# Study questions on a designed minibinder and its hotdog-domain target

Target, A-factor biosynthesis hotdog domain-containing protein: MTEPAPAASAASSRLVVGDRFADFAAAVGADSFTALVRALDAGDLDHVHGPVHVVAGQGIGDYEADHLRDAIERRGLTDRVVVRHTAAATARRHDLHKAREDNVLVAGLTRIDDETYEAQLRVHDHNELLVDVQDRVHVQGMVAIEAARQMFLAVTERYYTSRWPQQRYYIVLNSLNTSFTNFLFPVAATLRLTVTRADLTEPSRLAFGVTVQVEQAGRVAARVDADFAAFAPGLLEDKELRRAKHAAAAVADAALTTA
Starting minibinder, the first template: MSEDETVTISPEDFGGSSKATMEISMQKLPDGKTESEHKVRDADGRTFSFRITKPGLTRDEAIEFGLEIFRRFFSFDDS

Co-folded model of the target and the binder:
């Protein structure tokens, strides 16, 4: 039986994911990074007809994308095989309190409106949360929780505490409520943050409520509701002095009144 | 009730130098999901809590979430 050839002008797409997610690739007929490099080097794509878009999923960073482009060029396929990898700037690891760039999960942070922010989930193949994980089909739930943490830290730093640039703030989490509603797969996912409460009246203590949703393929995979504060110790000393003076005055006044 | 389970996580589970404790309570919800509530008291006596709601959440999974959330949200400057 001969299958009809695809139309000569038809574009097609292939998903590539990091080797950490090779089981997902096998399950859905996608490529792992190493498998695709091997297929290119073996000439398996030399006779594709129309444009082939290699769509990068999770585990495919700048290095992997460049490696794939080099393999495509070595086969003379640059006119018909194109890697689709958005090189969105990751949030700075300092803003997320991470020692390793590979552990940064937030890329392309954008303000949508005064209360709403979006970013891309980016899971590096060498992210430490993936070490010793047996499930190689799904992105693990702890990744979603950590991505939410990185998201609200990045938003807070970039759009709120930046208003007091001489002050150093530190974050204190009051509560974190997470609900998982769908599996998260190693394909494109959006982090959407909504500020549900912002109390900026005391610069020494900024108070926030946020909801972070991890969205994929039109569905919410996880929702994280967080309540936290940002403290500026320098400003706090002034506030505490005022409170100390008020307390001292109140005690002194009480002593002047007879029971 | 056998549905109300409390697990206390010792300082050794926090890396041995912490005097924090974590109390994990688990219950089934009407929609069939399981919820774990994690209450943490740190060495300074400060408290906070977090909840995980997930279909099929097991005791071992709730402990792992608790440890990882604590390590990442409250100890990341120390790592």
């Amino acid at each position: 039986m001969t299958e009809p050839a695809p139309a000569a002008s038809a574009a097609s797409s292939r998903l590539v994911v990091g080797d950490r997610f090779a089981d997902f690739a096998a399950a859905v007929g996608a490529d792992s990074f190493t498998a695709l490099v091997r297929a290119l080097d073996a000439g398996d794509l030399d006779h594709v007809h129309g444009p082939v878009h290699v769509v990068a999923g999770q585990g495919i960073g700048d290095y992997e994308a460049d490696h794939l482009r080099d393999a495509i060029e070595r086969r003379g396929l640059t006119d018909r095989v194109v890697v689709r990898h958005t090189a969105a700037a990751t949030a700075r690891r300092h803003d997320l309190h991470k020692a390793r760039e590979d552990n940064v999960l937030v890329a392309g942070l954008t303000r949508i409106d005064d209360e709403t922010y979006e970013a891309q989930l980016r899971v590096h193949d060498h992210n430490e949360l993936l070490v010793d994980v047996q499930d190689r089909v799904h992105v693990q739930g702890m990744v979603a929780i950590e991505a939410a943490r990185q998201m609200f830290l990045a938003v807070t730093e970039r759009y709120y505490t930046s208003r007091w640039p001489q002050q150093r703030y530190y974050i204190v989490l009051n509560s974190l409520n997470t609900s998982f509603t769908n599996f998260l797969f190693p394909v494109a996912a959006t982090l959407r943050l909504t500020v549900t409460r912002a109390d900026l009246t005391e610069p020494s203590r900024l108070a926030f409520g946020v909801t972070v949703q991890v969205e994929q393929a039109g569905r919410v995979a996880a929702r994280v509701d967080a309540d936290f504060a940002a403290f500026a110790p320098g400003l706090l000393e002034d506030k505490e002095l005022r409170r100390a003076k008020h307390a001292a005055a109140a005690v002194a006044d009480a002593a002047l009144t007879t029971a | 009730m056998s549905e109300d389970e409390t697990v206390t996580i010792s300082p050794e589970d926090f890396g041995g130098s912490s005097k924090a404790t974590m109390e994990i309570s688990m219950q089934k919800l009407p929609d069939g999901k399981t919820e774990s509530e994690h209450k943490v008291r740190d060495a300074d006596g400060r408290t906070f809590s977090f909840r995980i709601t997930k279909p099929g959440l097991t005791r071992d999974e709730a402990i792992e979430f608790g440890l990882e959330i604590f390590r990442r949200f409250f100890s990341f400057d120390d790592s």

Every effect reported here rests on how a structure prediction model scores the interface, and the structures are modelled too; nothing has been measured in the laboratory.

Step 1. Ile69 lies on the binder's helix. What happens when tyrosine takes the place of Ile69?

Result: the modelled interaction gets much weaker, so the template keeps Ile69. In the template, Ile69 packs against the target's Met142. With Tyr69 the model no longer settles on a reliable placement, so no new contacts can be read. Tyrosine is bulkier than isoleucine and carries a polar hydroxyl, which may suit this greasy spot poorly.

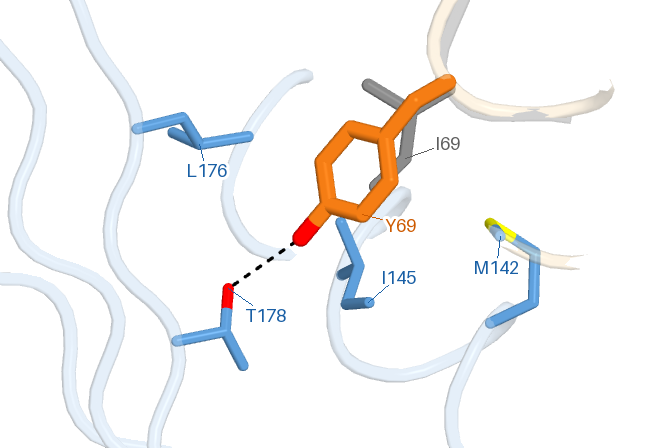
Close-up of tyrosine in place of Ile69, with the old side chain in gray, the new one in orange and the target's Met142, Ile145, Leu176 and Thr178 in blue. In every panel, a dashed line is a polar contact in that particular model; the discussion ignores those that don't recur across predictions.

Step 2. Two substitutions come together: tyrosine in place of Phe50, on the binder's fourth strand, and leucine in place of Ile69, on the helix. How does the pair fare?

Result: it comes out behind in the prediction, and the template stays unchanged. Phe50 packs on the target's Leu176 and Ile69 on its Met142, but the variant's placement is too uncertain to show what replaces those contacts. Leucine is as hydrophobic as isoleucine, so lost greasiness at position 69 is not an obvious cause. The pair alone cannot say which change matters.

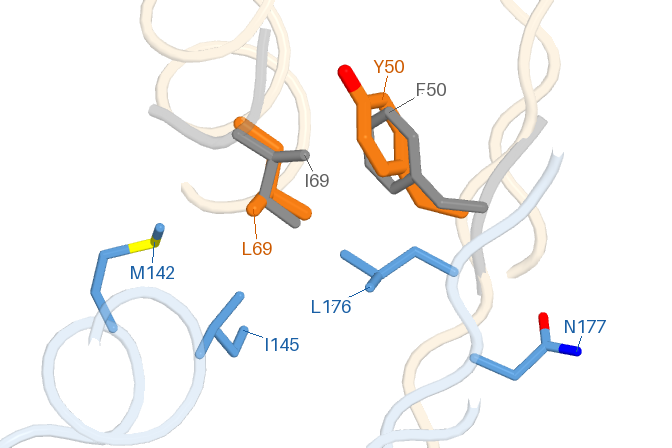
Close-up of leucine in place of Ile69 and tyrosine in place of Phe50, laid onto the earlier design's pose, near the target's Met142, Ile145, Leu176 and Asn177.

Step 3. Both substitutions now fall on the helix: glutamine in place of Phe65 and threonine in place of Ile69. Does the template improve?

Result: no, the pair is predicted to bind worse, and both original residues stay. Phe65 packs against the target's Gly141, Met142, Ile145 and Phe180, while Ile69 packs against Met142. The variant has no dependable pose to compare. Both newcomers are more polar than the residues they replace, which probably costs hydrophobic packing, though the two effects cannot be separated.

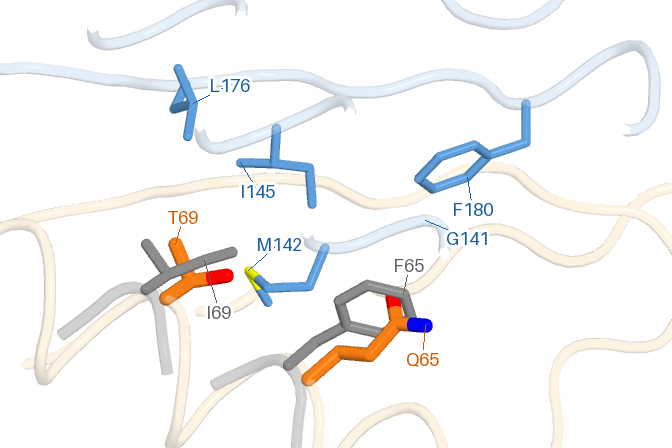
Close-up of glutamine in place of Phe65 and threonine in place of Ile69, with the target's Gly141, Met142, Ile145, Leu176 and Phe180.

Step 4. On the fourth strand, arginine goes in place of Ser49 and isoleucine in place of Thr53. What does the calculation make of them?

Result: it disfavors the pair, and the template is kept. Ser49 only grazes the target's Asn174, Ser175 and Leu176. Thr53 does more, with backbone hydrogen bonds to Thr178 and Phe180 and packing on Ser179. The variant's pose is unreliable, and isoleucine could in principle form the same backbone bonds, so the contacts leave the loss unexplained.

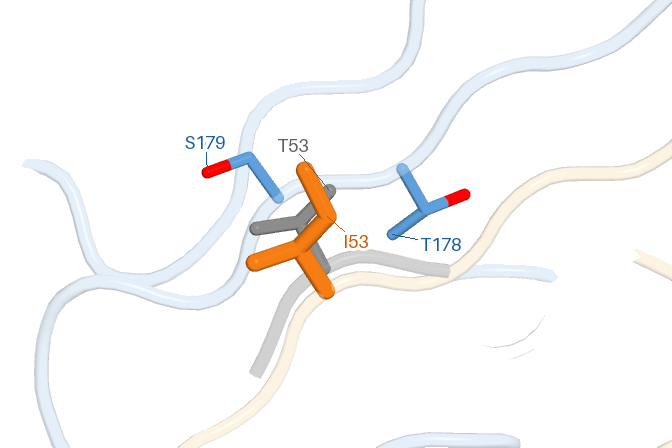
Close-up of isoleucine in place of Thr53, with the target's Thr178 and Ser179.

Step 5. Asp77 sits near the end of the helix. What follows from glutamine in place of Asp77?

Result: practically nothing changes in the predicted binding, and the template keeps Asp77. Asp77 has only slight contact with the target's His97, and Gln77 has only slight contact with Tyr170. Nearby, the binder's Phe76 gains packing on the target's Ile171. Position 77 seems to have little contact to lose, which fits the flat outcome.

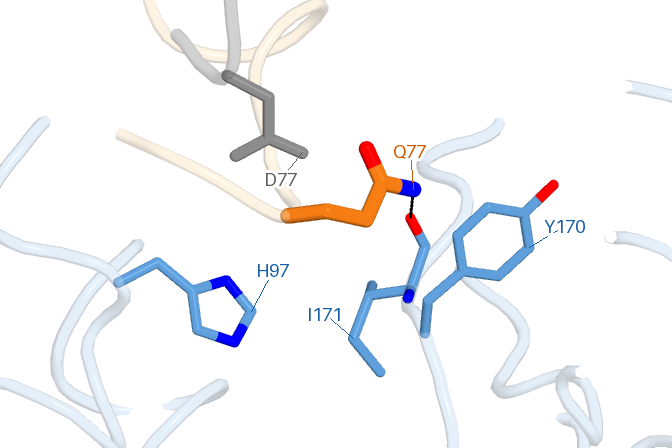
Close-up of glutamine in place of Asp77, with the old binder laid onto the new pose, near the target's His97, Tyr170 and Ile171.

Step 6. Two helix residues change: isoleucine in place of Glu68 and lysine in place of Arg72. Is the pair favored?

Result: it is predicted to diminish binding, so neither substitution is carried forward. Ile68 keeps Glu68's packing on the target's Met142 and adds Leu129. Lys72, however, loses Arg72's packing on Leu129 while remaining close to Lys98, another positive charge. The extra contact from Ile68 evidently does not compensate in the model, but the pair leaves the two contributions tangled.

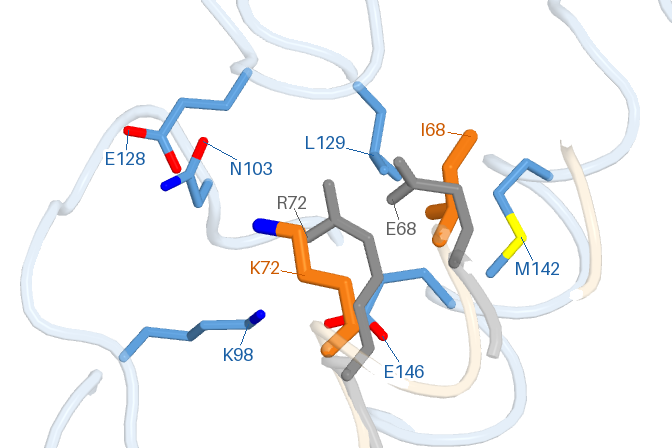
Close-up of lysine in place of Arg72 and isoleucine in place of Glu68, with the target's Lys98, Asn103, Glu128, Leu129, Met142 and Glu146.

Step 7. Now lysine in place of Arg72 is tried alone. Does it behave differently without its partner?

Result: the design still comes out behind, and Arg72 stays in the template. This substitution is therefore enough by itself to lower the prediction. Lys72 is as close to the target's Lys98 as Arg72 was, but no longer packs on Leu129. Since the positive charge is preserved, the lost packing is the likelier reason.

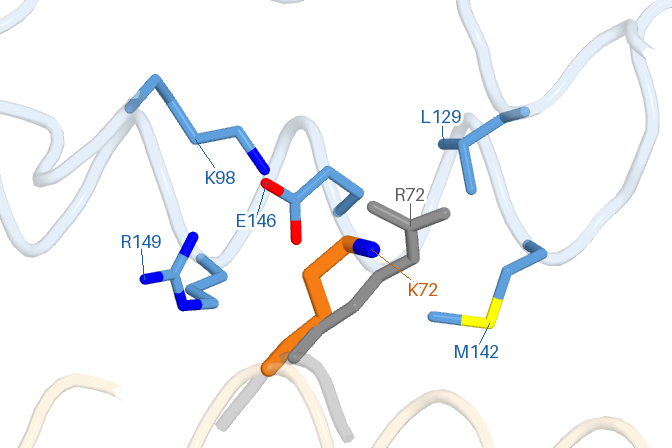
Close-up of lysine in place of Arg72, with the target's Lys98, Leu129, Met142, Glu146 and Arg149.

Step 8. Tyrosine in place of Phe50 also gets a test of its own. How does this strand position respond?

Result: the predicted binding is about level with the template, which keeps Phe50. The pose shifts, yet Tyr50 packs on the target's Leu176 just as Phe50 did. Both side chains offer an aromatic ring, which may be why the exchange is tolerated. In step 2, then, suspicion moves toward leucine at position 69, or toward the combination.

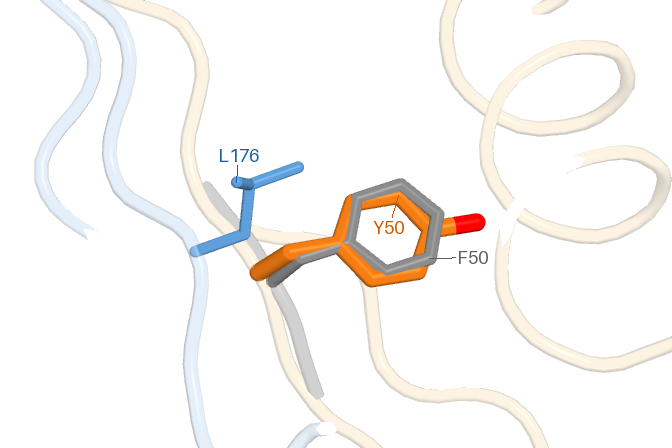
Close-up of tyrosine in place of Phe50, with the old binder laid onto the new pose, near the target's Leu176.

Step 9. Lys54 lies at the far end of the contacting strand. What does leucine in place of Lys54 do?

Result: the modelled interaction becomes far weaker, and Lys54 remains. In the template, Lys54 packs on the target's Phe180. Leucine could also pack on an aromatic ring, but here the model gives no trustworthy placement to inspect. Leucine is shorter and lacks lysine's positive charge, and either difference might contribute; the contacts do not decide.

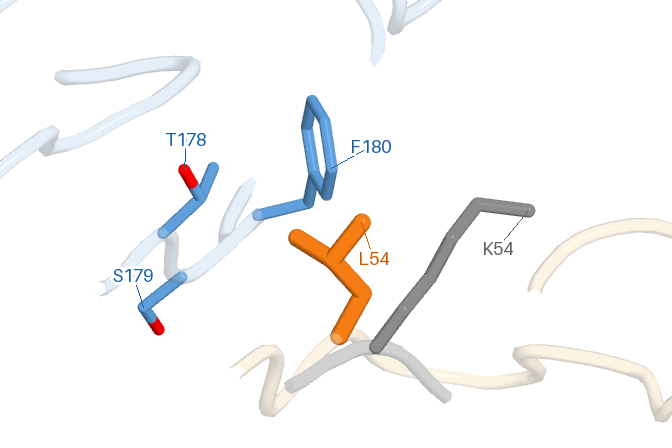
Close-up of leucine in place of Lys54, laid onto the earlier design's pose, near the target's Thr178, Ser179 and Phe180.

Step 10. Aspartate goes in place of Glu68 and threonine in place of Phe73, both on the helix. What is the effect?

Result: the pair is predicted to bind worse, and the template is unchanged. Asp68 still packs on the target's Met142. Phe73 had packed on Arg149, Leu173 and Leu176, whereas Thr73 makes only faint contact with Leu173. Losing a large aromatic side chain is the probable cause, although aspartate was not tested separately.

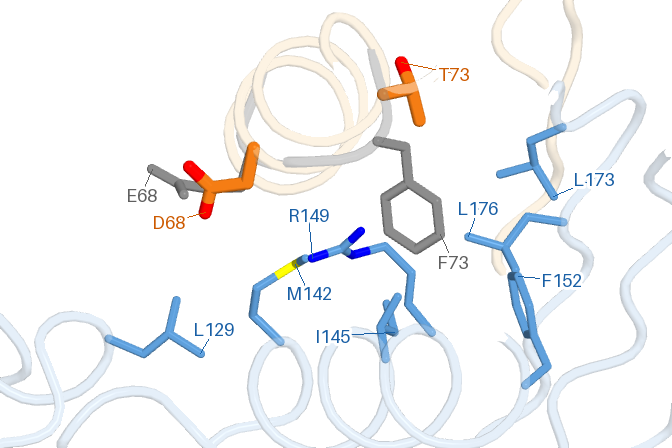
Close-up of threonine in place of Phe73 and aspartate in place of Glu68, with the target's Leu129, Met142, Ile145, Arg149, Phe152, Leu173 and Leu176.

Step 11. Leucine in place of Glu68 is joined by glutamine in place of Phe74, again on the helix. Where does this leave the design?

Result: roughly where it was, so the template retains Glu68 and Phe74. Leu68 still packs on the target's Met142, and position 74 has no lasting target contact with either residue. The pose shifts, however: the binder's Arg72 gains a salt bridge with Glu146 but comes near the like-charged Arg149 and gives up packing on Leu129. These gains and losses may offset one another.

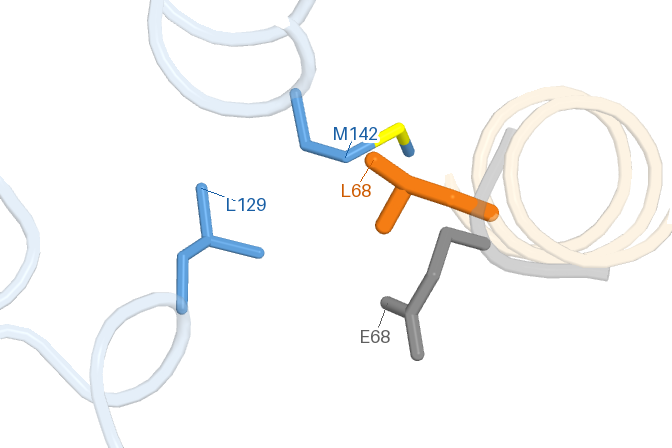
Close-up of leucine in place of Glu68, with the target's Leu129 and Met142.

Step 12. Arginine goes in place of Ser49 on the strand and in place of Asp77 on the helix. How does this double substitution fare?

Result: it comes out ahead, and both arginines enter the template. The contacts offer no clear reason. Arg49 grazes the target's Asn174, Ser175 and Leu176 much as Ser49 did, and Arg77 loses the slight touch on His97 without a steady replacement. The credit belongs to the pair, since neither arginine is tested alone.

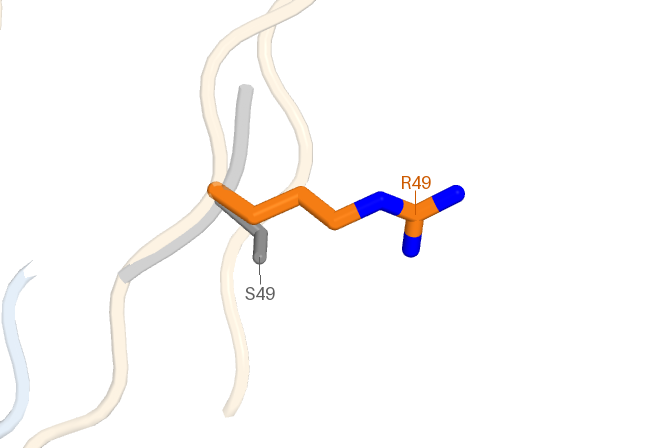
Close-up of arginine in place of Ser49, with no target residue near enough to be drawn.

Step 13. With Arg49 and Arg77 in place, the next substitutions are arginine in place of Phe50 and leucine in place of Phe76. What does the model predict?

Result: a large drop in binding, so both phenylalanines stay. Phe50 packs on the target's Leu176, while Phe76 has no steady contact in this template. The variant's pose cannot be trusted. A charged arginine is a poor match for the hydrophobic Leu176, which may explain much of the drop, but leucine at position 76 could also contribute.

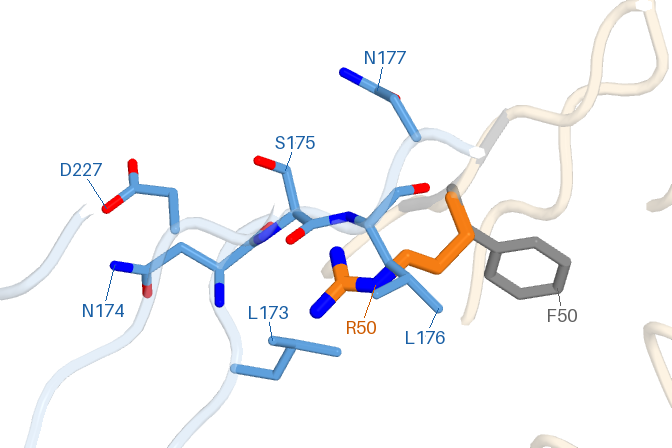
Close-up of arginine in place of Phe50, laid onto the earlier design's pose, near the target's Leu173, Asn174, Ser175, Leu176, Asn177 and Asp227.

Step 14. Phenylalanine goes in place of Arg72 and isoleucine in place of Phe76. Can the helix accommodate both?

Result: the calculation strongly disfavors them, and the template does not change. Phe72 still packs on the target's Leu129, and position 76 lacks a steady contact before and after. Meanwhile the binder's Ile69 loses packing on Ile145 and Leu176. Packing on Leu129 is thus not sufficient; the loss of arginine's charge may matter, though the pair does not prove it.

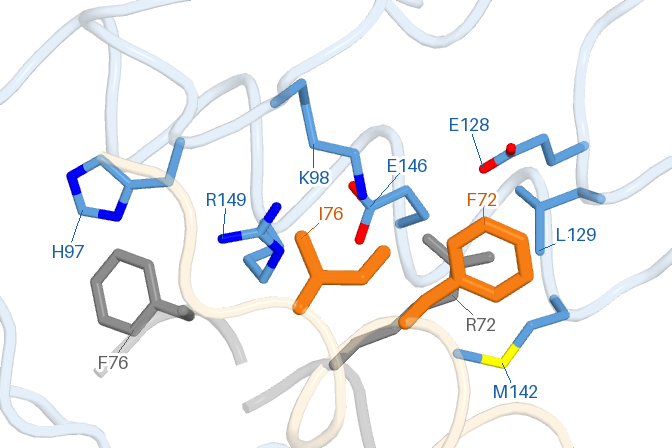
Close-up of phenylalanine in place of Arg72 and isoleucine in place of Phe76, with the target's His97, Lys98, Glu128, Leu129, Met142, Glu146 and Arg149.

Step 15. On the strand, asparagine goes in place of Phe48 and tyrosine in place of Arg51. Does the new chemistry help?

Result: the pair is predicted to weaken binding, and it is not kept. Asn48 gains a side-chain hydrogen bond to the backbone of the target's Asn174, where Phe48 only brushed Leu173. Tyr51 still packs on Asn177 and pairs with Thr178, but loses the backbone bond with Leu176 and the hydrogen bond to Asn177. Phe50 gains Leu173, while Thr53 loses Ser179 and Ile69 loses Ile145 and Leu176. The losses probably outweigh the gains.

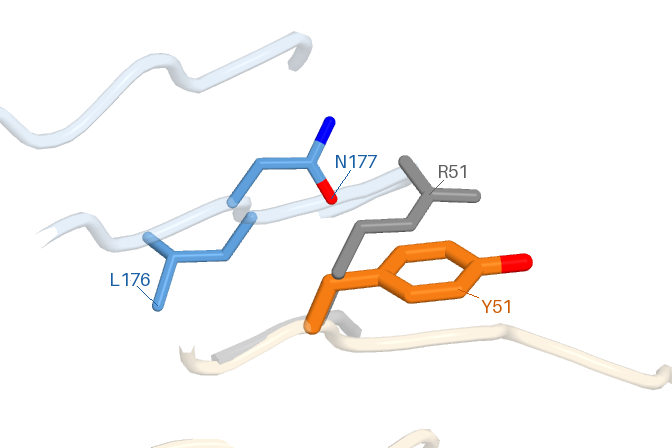
Close-up of tyrosine in place of Arg51, with the target's Leu176 and Asn177.

Step 16. Methionine in place of Phe50 is combined with lysine in place of Arg51. How does this strand pair compare?

Result: the modelled interaction gets stronger, and Met50 and Lys51 join the template. Met50 still packs on the target's Leu176. Lys51 retains the backbone bonds with Leu176 and Thr178, the packing on Asn177 and a hydrogen bond to it, now from the backbone. Elsewhere, Arg46 packs on Val172, Phe48 on Asn174, and Arg49 forms a backbone bond with Asn174. These added contacts may help, but the credit stays shared.

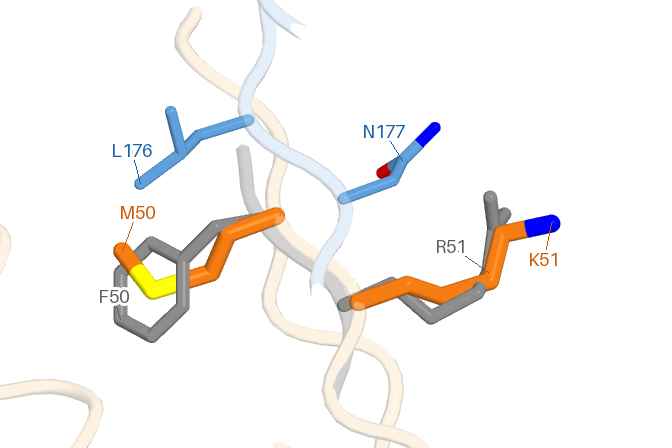
Close-up of lysine in place of Arg51 and methionine in place of Phe50, with the target's Leu176 and Asn177.

Step 17. Leucine in place of Phe48 is tried alone on this strand. What is its effect?

Result: it is predicted to boost binding, and Leu48 is carried forward. Leu48 keeps Phe48's packing on the target's Leu173 but not on Asn174. Arg46 also loses Val172, and Met50 loses its packing on Leu176. Fewer contacts accompany a better prediction, so they do not explain the gain. Leucine does at least preserve a hydrophobic side chain beside Leu173.

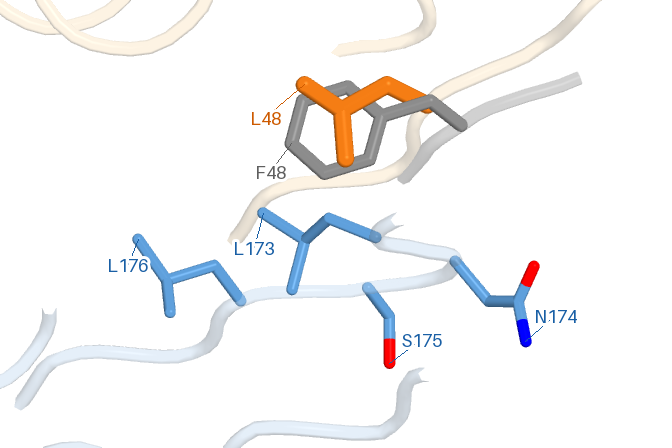
Close-up of leucine in place of Phe48, with the target's Leu173, Asn174, Ser175 and Leu176.

The design from step 17 is the overall best, and it is predicted to bind far better than the starting one. It carries Leu48, Arg49, Met50, Lys51 and Arg77.

Best design: MSEDETVTISPEDFGGSSKATMEISMQKLPDGKTESEHKVRDADGRTLRMKITKPGLTRDEAIEFGLEIFRRFFSFRDS

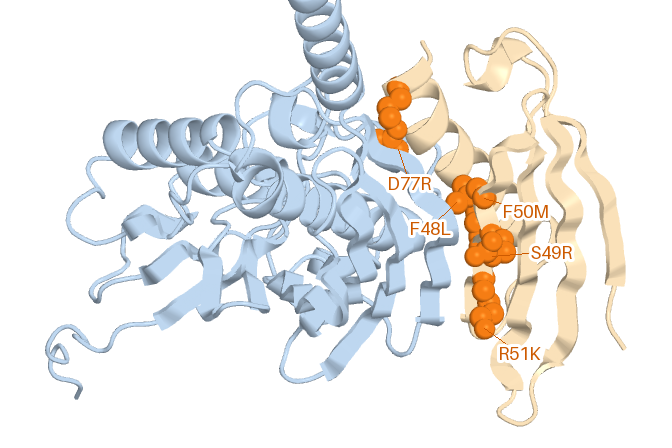
The whole complex, with the target in pale blue, the binder in pale orange and the side chains that differ from the start as orange spheres.

What does this target want from a binder? The predictions favor a strand running along target residues 174 to 180, held by backbone hydrogen bonds from positions 49, 51 and 53, and a helix that lays hydrophobic side chains over Met142, Ile145 and Leu173.

On the helix, they favor isoleucine at position 69: tyrosine alone is strongly disfavored, and leucine and threonine appear only in losing pairs. Large aromatics look best at positions 65 and 73, though their polar replacements were also tested only in pairs. Position 72 favors arginine, which in the best design packs on Leu129 and forms salt bridges with Glu128 and Glu146 despite nearby Lys98. Lysine alone is worse there, and phenylalanine belongs to a much worse pair. Position 68 seems more forgiving, since leucine there, paired with glutamine at 74, costs nothing noticeable.

On the strand, position 48 favors leucine over phenylalanine. Position 50 accepts phenylalanine or tyrosine about equally, and methionine sits in an improving pair; arginine there is best avoided. Position 51 does well with lysine, while tyrosine appears in a losing pair. Lysine should stay at 54, and threonine is the safer choice at 53. Arginines at 49 and 77 help as a pair, for reasons the contacts do not reveal.

Above all, the predictions advise against polar or charged side chains in the hydrophobic patches, and against judging a substitution by its number of contacts alone.